The target is the ribosomal processing cysteine protease Prp from Entomospira: MITVSITNHKGFIQQLTISGHSVYKSSNESLSVVCLAVSLLSRTTTRFLQKVDKIHDIHIDDGFLQWQVRTLEYDPVVKTSLDMLLLGLQDLVSEWPNELVIQTHEE

The starting binder is a nanobody, numbered sequentially along its chain: QVQLQESGGGLVQAGGSLRLSCAASGSLTGVINEGWYRQAPGKQRELVAVIASKNTGYADSVKGRFTISRDNAKNTVYLQMDSLRPEDTAVYYCNALTFGDNLRDYWGQGTQVTVSS

This is the structural model for those sequences.
């Protein structure tokens, strides 16, 4: 199971964590598709936000991605970028709810 | 503000059935998924069942015994629990994850299910 965790502060995103790398049905090609889709969506979002200097503390490893937002306040570039990522992840959750979970936390 | 309210918990003998209900106090916009979690004393909260727009999912421990469903007209999610076992004893929480303007996570307060041998 892949877990997407979004940490907020006063309703604004502060941290994204994506972790896990799981084959719930070891003979199913759709699991490979889910991992690929999450990786592509998350890497693209991360590269964009890094390019426009909106995130820091970027940690990328096998089955792990984490970064933090530079500002503690509303940022429309960060919000829009995350919304686009979440729309893609929502489609994956809709089809494979056992393979991908999205969580949010308030700090 | 939308609130989730569980009902239908109680005491039941092993082999029995219960149906849990989760009613939302208002309309949820942009629902990604809805589900049921449970927490036994001294254990972590665990996913039991999840319903999304195209598919459902179940924990291995309940597969074939529990059925999640949704009544859109009543804005209510159900968990039909059949062939109950003492190890199903827990507090059951309903959950909804939504993405309207923002990502939001809704939790009910929990309902106790106790399965006696």
């Amino acid at each position: 199971m892949i877990t997407v965790s979004i940490t907020n502060h006063k309703g604004f995103i502060q941290q994204l964590t994506i972790s896990g790398h799981s084959v719930y049905k070891s003979s199913n090609e759709s699991l490979s598709v889910v991992c690929l889709a999450v990786s592509l969506l998350s890497r693209t979002t991360t590269r964009f936000l890094q390019k426009v200097d909106k995130i820091h503390d970027i940690h990328i490893d096998d089955g792990f991605l984490q970064w933090q937002v530079r500002t503690l306040e509303y940022d429309p570039v960060v919000k829009t970028s995350l919304d686009m990522l979440l729309l893609g992840l929502q489609d994956l959750v809709s089809e494979w709810p056992n393979e991908l979970v999205i969580q949010t936390h308030e700090e | 503000q939308v609130q989730l309210q569980e009902s239908g918990g109680g005491l039941v003998q092993a082999g029995g059935s219960l149906r849990l209900s989760c009613a939302a106090s208002g309309s949820l916009t942009g629902v990604i998924n809805e589900g049921w979690y449970r927490q036994a004393p001294g254990k972590q909260r665990e996913l039991v069942a999840v319903i999304a727009s195209k598919n459902t999912g179940y924990a291995d421990s309940v597969k074939g015994r529990f059925t999640i469903s949704r009544d859109n007209a009543k804005n209510t999610v159900y968990l039909q629990m059949d062939s109950l076992r003492p190890e199903d004893t827990a507090v059951y929480y309903c959950n909804a994850l939504t993405f309207g303007d923002n990502l939001r996570d809704y939790w009910g307060q929990g309902t106790q299910v106790t399965v006696s041998s």

All the structures and binding outcomes here are computational predictions, and none comes from an assay.

## Phe99Asp

What does Phe99Asp do, given that this CDR3 ring rests against the target's helical residues Asp83, Leu86 and Leu87? Predicted binding is essentially unchanged, so the starting design remains the parent. Asp99 gives up the packing but hydrogen-bonds to target Gln90, while binder Asp105 gains a bond to the backbone of target Thr104. These polar contacts may offset the missing ring.

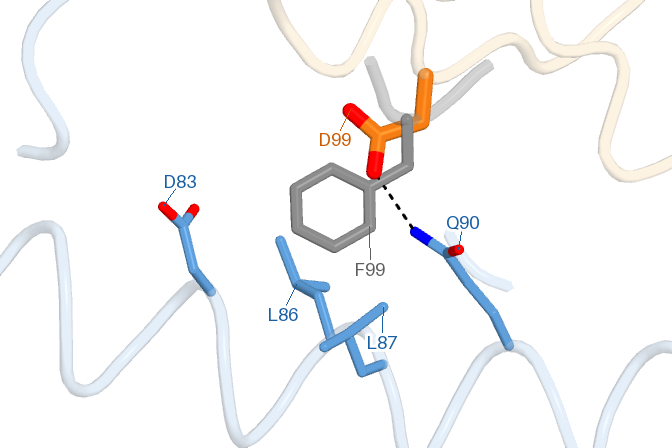
Phe99Asp, with the old side chain gray, the new one orange, and target Asp83, Leu86, Leu87 and Gln90 blue. In every panel, a dashed line is a polar contact in that particular model; the discussion ignores those that don't recur across predictions.

## Ser53Asn + Lys54His

In CDR2, Ser53 hydrogen-bonds to target Ser94, and Lys54 forms a salt bridge with target Glu95. How does Ser53Asn + Lys54His compare? Predicted binding stays about level, and the parent is kept. Asn53 retains a bond to Ser94 and also leans against it, whereas His54 finds no lasting partner. The salt bridge therefore seems dispensable, as charge pairs often are when water competes for them.

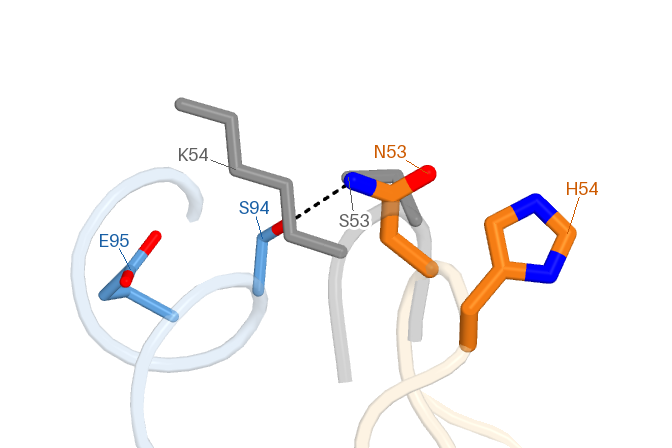
Ser53Asn + Lys54His beside target Ser94 and Glu95.

## Phe99Tyr + Leu103Val

What about Phe99Tyr + Leu103Val? Phe99 lies on the target helix, and its CDR3 neighbor Leu103 nestles among target Ile6, Leu86, Ile102 and Thr104. This variant is predicted to bind more weakly. It yields no reliable bound structure, so contacts cannot explain the loss. Valine may be too short for that largely hydrophobic patch, but neither swap is tested alone.

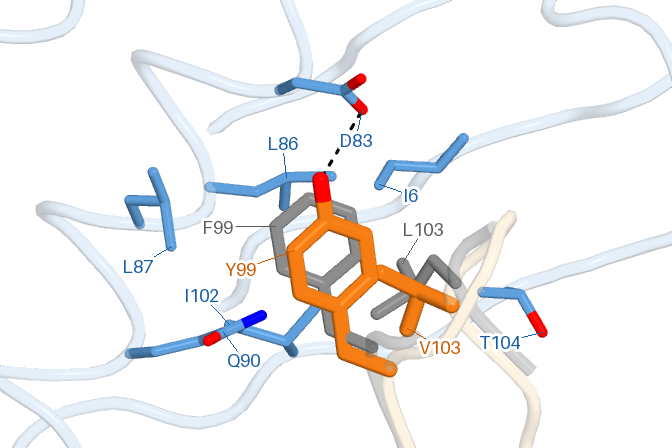
Phe99Tyr + Leu103Val among target residues including Ile6, Asp83, Leu86 and Ile102.

## Ala52Leu + Ser53Leu

Binder Ala52 sits against target Ser94 and Pro97, and Ser53 bonds to that same serine. What follows from Ala52Leu + Ser53Leu? Predicted binding is sharply reduced, and the nanobody's placement becomes uncertain. Leucine adds bulk at both positions and has no hydroxyl to offer Ser94, so crowding and a lost hydrogen bond are both plausible causes.

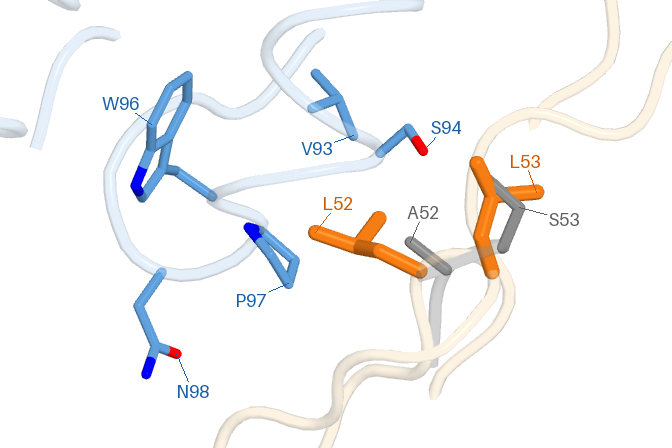
Ala52Leu + Ser53Leu laid onto the parent's pose, near target Val93, Ser94 and Pro97.

## Ala52Phe + Asp101Lys

How does Ala52Phe + Asp101Lys fare? It changes the alanine beside target Ser94 and Pro97, along with a CDR3 aspartate whose backbone bonds to target Lys79. The variant is predicted to bind far more weakly, with no dependable model of the complex. A ring may not fit where a methyl group did, which would agree with the Leu52 variant. A new positive charge near Lys79 could also contribute.

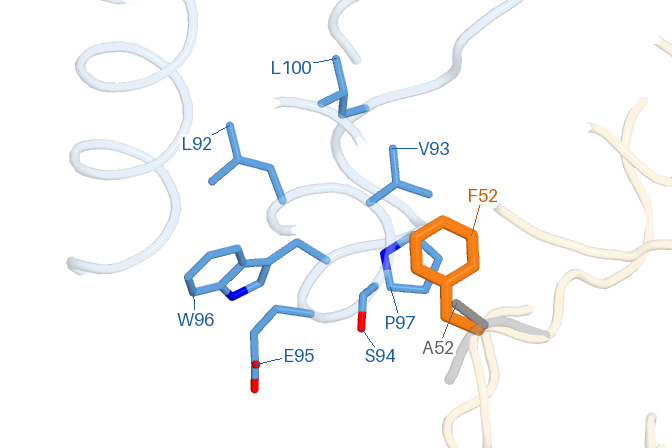
Ala52Phe superimposed on the parent's pose, near target Val93, Ser94, Trp96 and Pro97.

## Leu97Ile + Phe99Tyr

In CDR3, Leu97 touches target Ile102, while Phe99 covers target Asp83, Leu86 and Leu87. Where does Leu97Ile + Phe99Tyr lead? Predicted binding is improved, and this variant becomes the parent.

Tyr99 stays against Asp83 and Leu86 and adds a hydrogen bond to Asp83. Ile97 only grazes Ile102, and binder Leu103 loses touch with target Leu86. A ring bearing a hydroxyl plausibly suits a surface where an acid adjoins a leucine, though the gain belongs to the pair. The result also casts suspicion on Val103 in the earlier tyrosine variant.

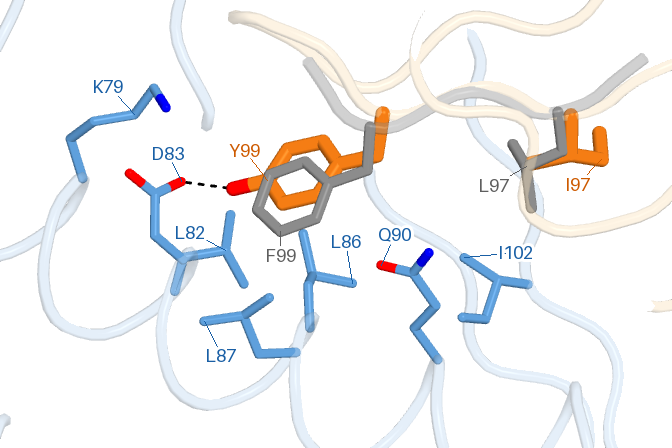
Leu97Ile + Phe99Tyr with target residues including Asp83, Leu86, Leu87 and Ile102.

## Ser53Thr + Lys54Arg

Binder Ser53 bonds to target Ser94, and Lys54 engages both that serine and target Glu95. What comes of Ser53Thr + Lys54Arg, which preserves the hydroxyl and the charge? Predicted binding is reduced. Arg54 maintains the salt bridge and bonds to Ser94 through its backbone, but Thr53 hardly meets Ser94. Threonine's extra methyl may turn its hydroxyl away, although a cost from arginine cannot be excluded.

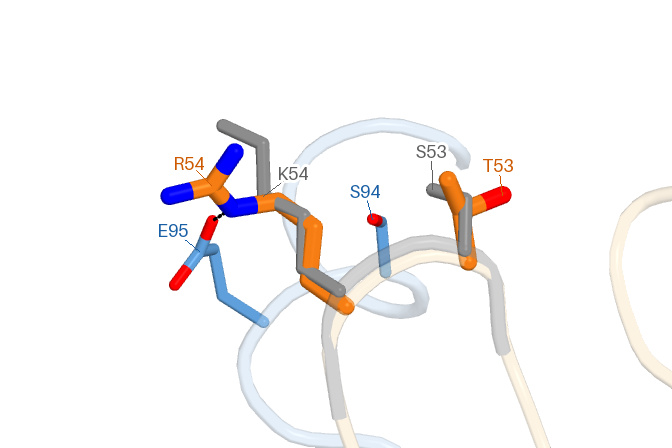
Ser53Thr + Lys54Arg next to target Ser94 and Glu95.

## Asn55Thr + Gly57Gln

What happens further along CDR2, with Asn55Thr + Gly57Gln? Asn55 bonds to the target backbone at Ser94 and Glu95 and rests on Pro97, while binder Gly57 brushes target Pro97 and Asn98. Predicted binding is greatly reduced, and no clear binding arrangement emerges. Threonine may be unable to replace the amide's hydrogen bonding, or glutamine may intrude where glycine left room.

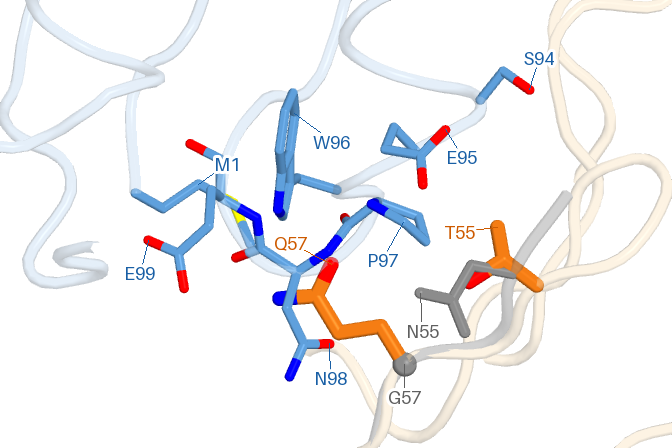
Asn55Thr + Gly57Gln laid onto the parent's pose, near target Ser94, Glu95, Pro97 and Asn98.

## Asp105Ser

In the parent, Asp105 of CDR3 only skims Thr104 on a target strand. What is the effect of Asp105Ser alone? The variant is predicted to bind more tightly and takes over as the parent. Ser105 settles against Thr104, and the binder's framework residue Tyr37 gains a hydrogen bond to target Gln103. A smaller, uncharged side chain probably lets this face of the nanobody fit the strand more closely.

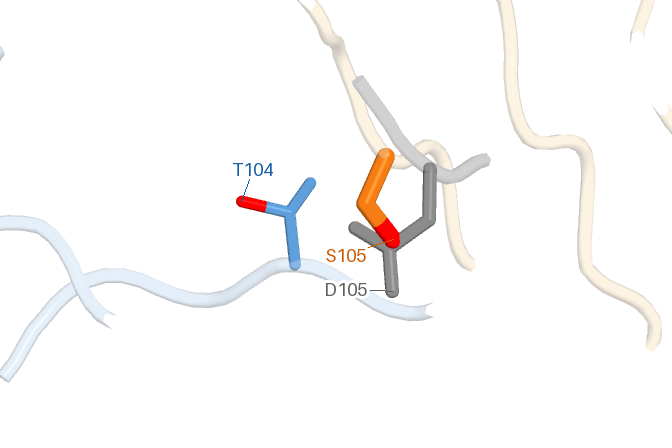
Asp105Ser beside target Thr104.

## Ser105Val

With that serine now against target Thr104, what does Ser105Val do? Predicted binding is steeply reduced, and here a single swap is responsible. The bound structure is too uncertain to show why. Valine removes the hydroxyl and branches close to the backbone, so the position may need a side chain that is both compact and polar.

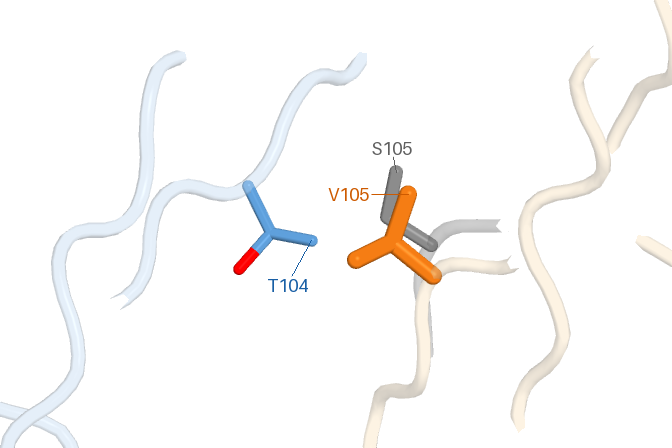
Ser105Val beside target Thr104.

## Tyr99Arg

Binder Tyr99 bonds to target Asp83 and lies against it and Leu86. How does Tyr99Arg perform beside that acid? It is predicted to bind more weakly. Arg99 bonds to the backbone of Asp83 without forming a salt bridge, stretches along target Leu86 and Leu87, and bonds to Gln90. Meanwhile, binder Ile32 and Leu103 both lose contact with target Ile102. Accommodating arginine on the helix may thus cost hydrophobic packing on the strand.

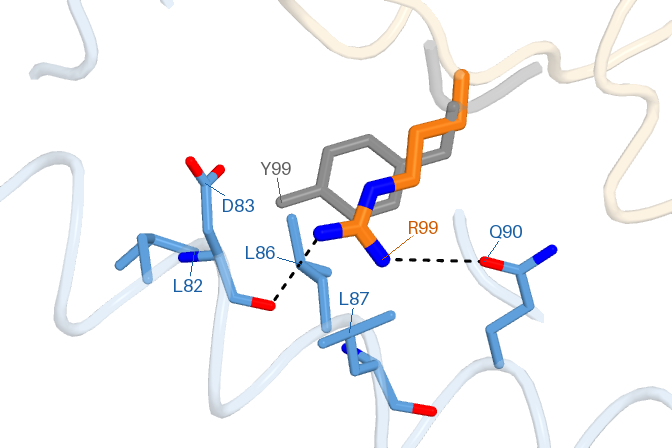
Tyr99Arg with target Leu82, Asp83, Leu86, Leu87 and Gln90.

## Asn33Gln + Lys54Gly

Asn33 in CDR1 touches target Val93, while binder Lys54 has a backbone bond to target Ser94 and its salt bridge to Glu95. What results from Asn33Gln + Lys54Gly? The variant is predicted to bind far more tightly, and both swaps pass into the new parent.

Gln33 reaches across target Val93, Val101 and Ile102 and hydrogen-bonds to the backbone of Ile102. Gly54 makes no persistent contact. Nearby, binder Val50 picks up target Val101 and binder Ser53 presses against Ser94, while binder Ile32 lets go of Val93 and Ile102. Glutamine's extra methylene probably brings its amide within reach of the strand, and glycine may help CDR2 resettle, but their contributions cannot be separated.

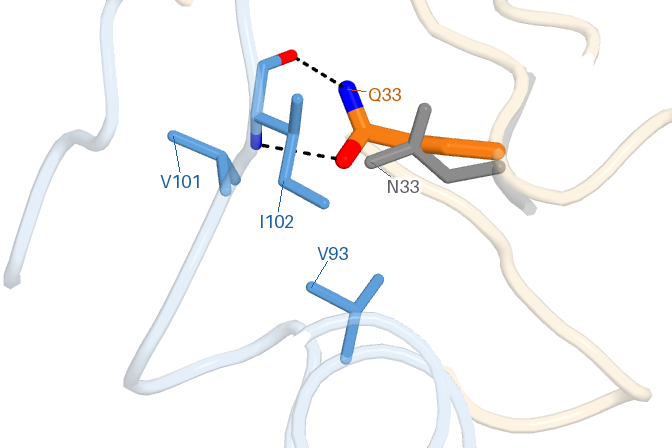
Asn33Gln with target Val93, Val101 and Ile102.

## Ile32Tyr + Ser105His

What of Ile32Tyr + Ser105His, where the old side chains rest on target Gln90 and Thr104, respectively? Predicted binding is much reduced, and the nanobody cannot be placed with confidence. Either ring could crowd the interface. A penalty for histidine would match the apparent preference for a small residue at 105, so the variant says little about position 32 itself.

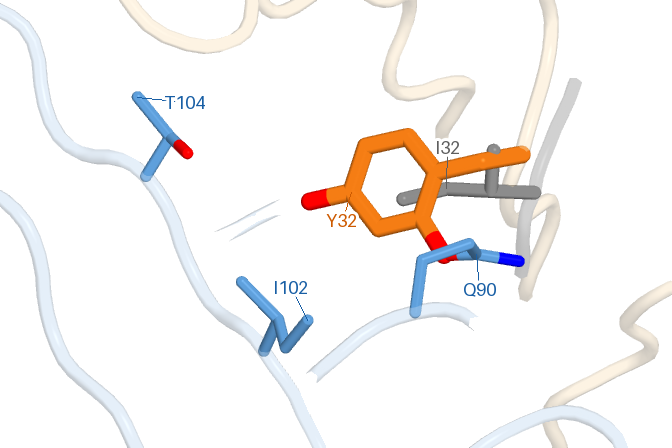
Ile32Tyr with target Gln90, Ile102 and Thr104.

## Tyr99Phe + Leu103Tyr

Binder Tyr99 bonds to target Asp83 and covers Leu86, while binder Leu103 fits against target Ile6, Ile102 and Thr104. How does Tyr99Phe + Leu103Tyr turn out? It is predicted to bind much more weakly. Phe99 merely touches Asp83. Tyr103 keeps Ile6 but leaves Ile102 and Thr104 for the target helix, bonding to Gln90 and the backbone of Leu86. These new bonds apparently cannot repay the lost strand packing and the lost bonding to Asp83.

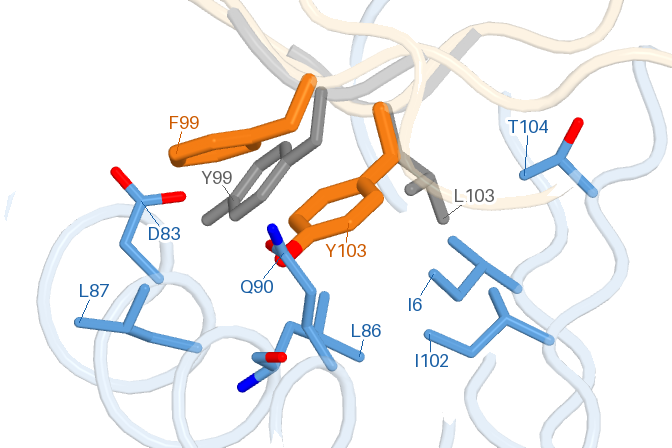
Tyr99Phe + Leu103Tyr among target residues including Ile6, Asp83, Leu86, Gln90 and Ile102.

## Thr56Leu + Ser105Phe

Thr56 in CDR2 has only glancing contact with target Pro97 and Asn98, whereas binder Ser105 sits against target Thr104. What does Thr56Leu + Ser105Phe bring? Predicted binding is heavily reduced, leaving no trustworthy contacts to inspect. Phenylalanine is large and nonpolar at a position where even valine is poorly tolerated, making it the likelier cause, though Leu56 may add to the loss.

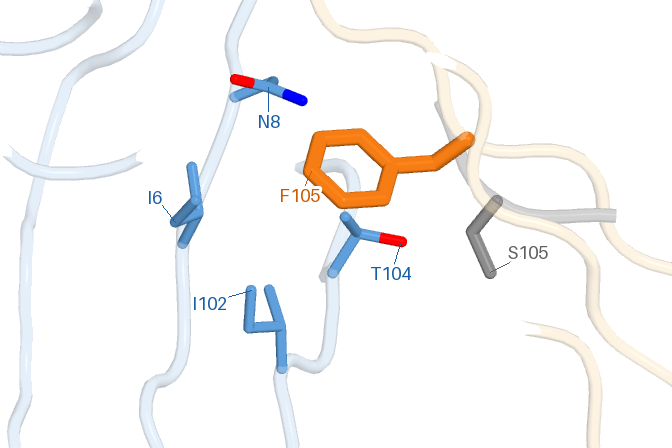
Ser105Phe with target Ile6, Asn8, Ile102 and Thr104.

## Thr56His + Gly57Ile

How much does Thr56His + Gly57Ile matter, when both old residues lightly touch the target loop at Pro97 and Asn98? The variant is predicted to bind far more weakly, and its position on the target is unresolved. Both variants that replace Gly57 fare badly, hinting that CDR2 needs glycine's small size or backbone freedom there. Each carries a second swap, however, so this remains an inference.

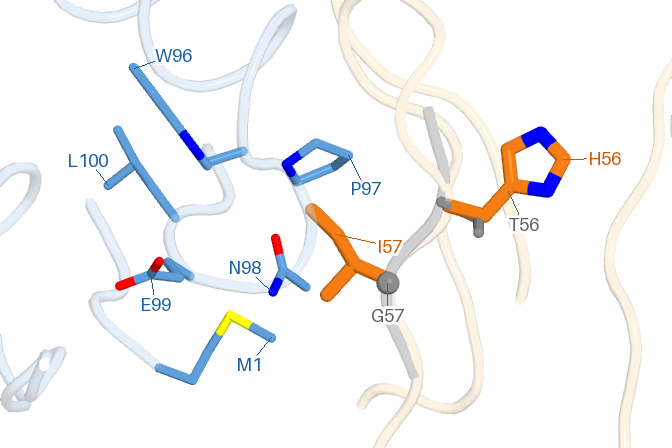
Thr56His + Gly57Ile laid onto the parent's pose, near target Met1, Pro97 and Asn98.

## What the predictions favor

The best design carries Asn33Gln + Lys54Gly + Leu97Ile + Phe99Tyr + Asp105Ser. Its interface is modelled with confidence, and it is predicted to bind far more tightly than the starting nanobody.

Its sequence is: QVQLQESGGGLVQAGGSLRLSCAASGSLTGVIQEGWYRQAPGKQRELVAVIASGNTGYADSVKGRFTISRDNAKNTVYLQMDSLRPEDTAVYYCNAITYGDNLRSYWGQGTQVTVSS

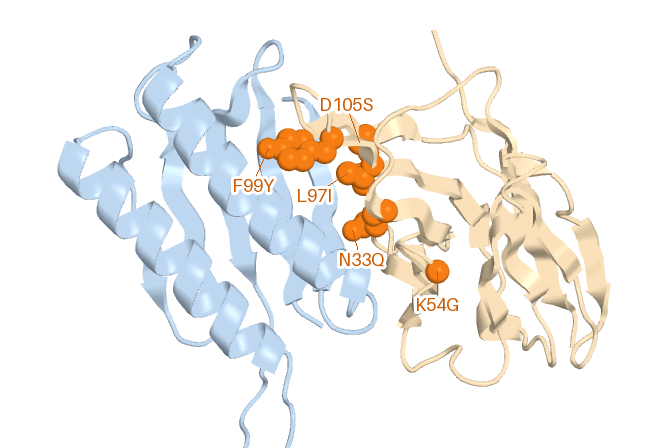
The whole final complex, with the target pale blue, the binder pale orange and the side chains that differ from the start as orange spheres.

Along the target's strands, the predictions favor a binder with a long amide at 33, a leucine at 103 and a small polar residue at 105. Gln33 reaches the backbone of target Ile102, Leu103 covers target Ile6, Ile102 and Thr104, and Ser105 fits against Thr104. On the target helix, they favor binder Tyr99, which combines packing with hydrogen bonding to Asp83. Binder Ile32 adds contact with target Gln90, and the backbone of binder Asp101 bonds to target Lys79.

Around target Ser94 and Pro97, the favored CDR2 is compact, with Val50 and Ala52 supplying packing and Ser53 and Asn55 supplying hydrogen bonds. The salt bridge from position 54 appears unnecessary.

The clearest binder residues to avoid are Val105 and Arg99, since each reduces predicted binding on its own. With less certainty, because the swaps come in pairs, the predictions also argue against bulk at 52, rings at 105, and replacing Gly57 or Leu103.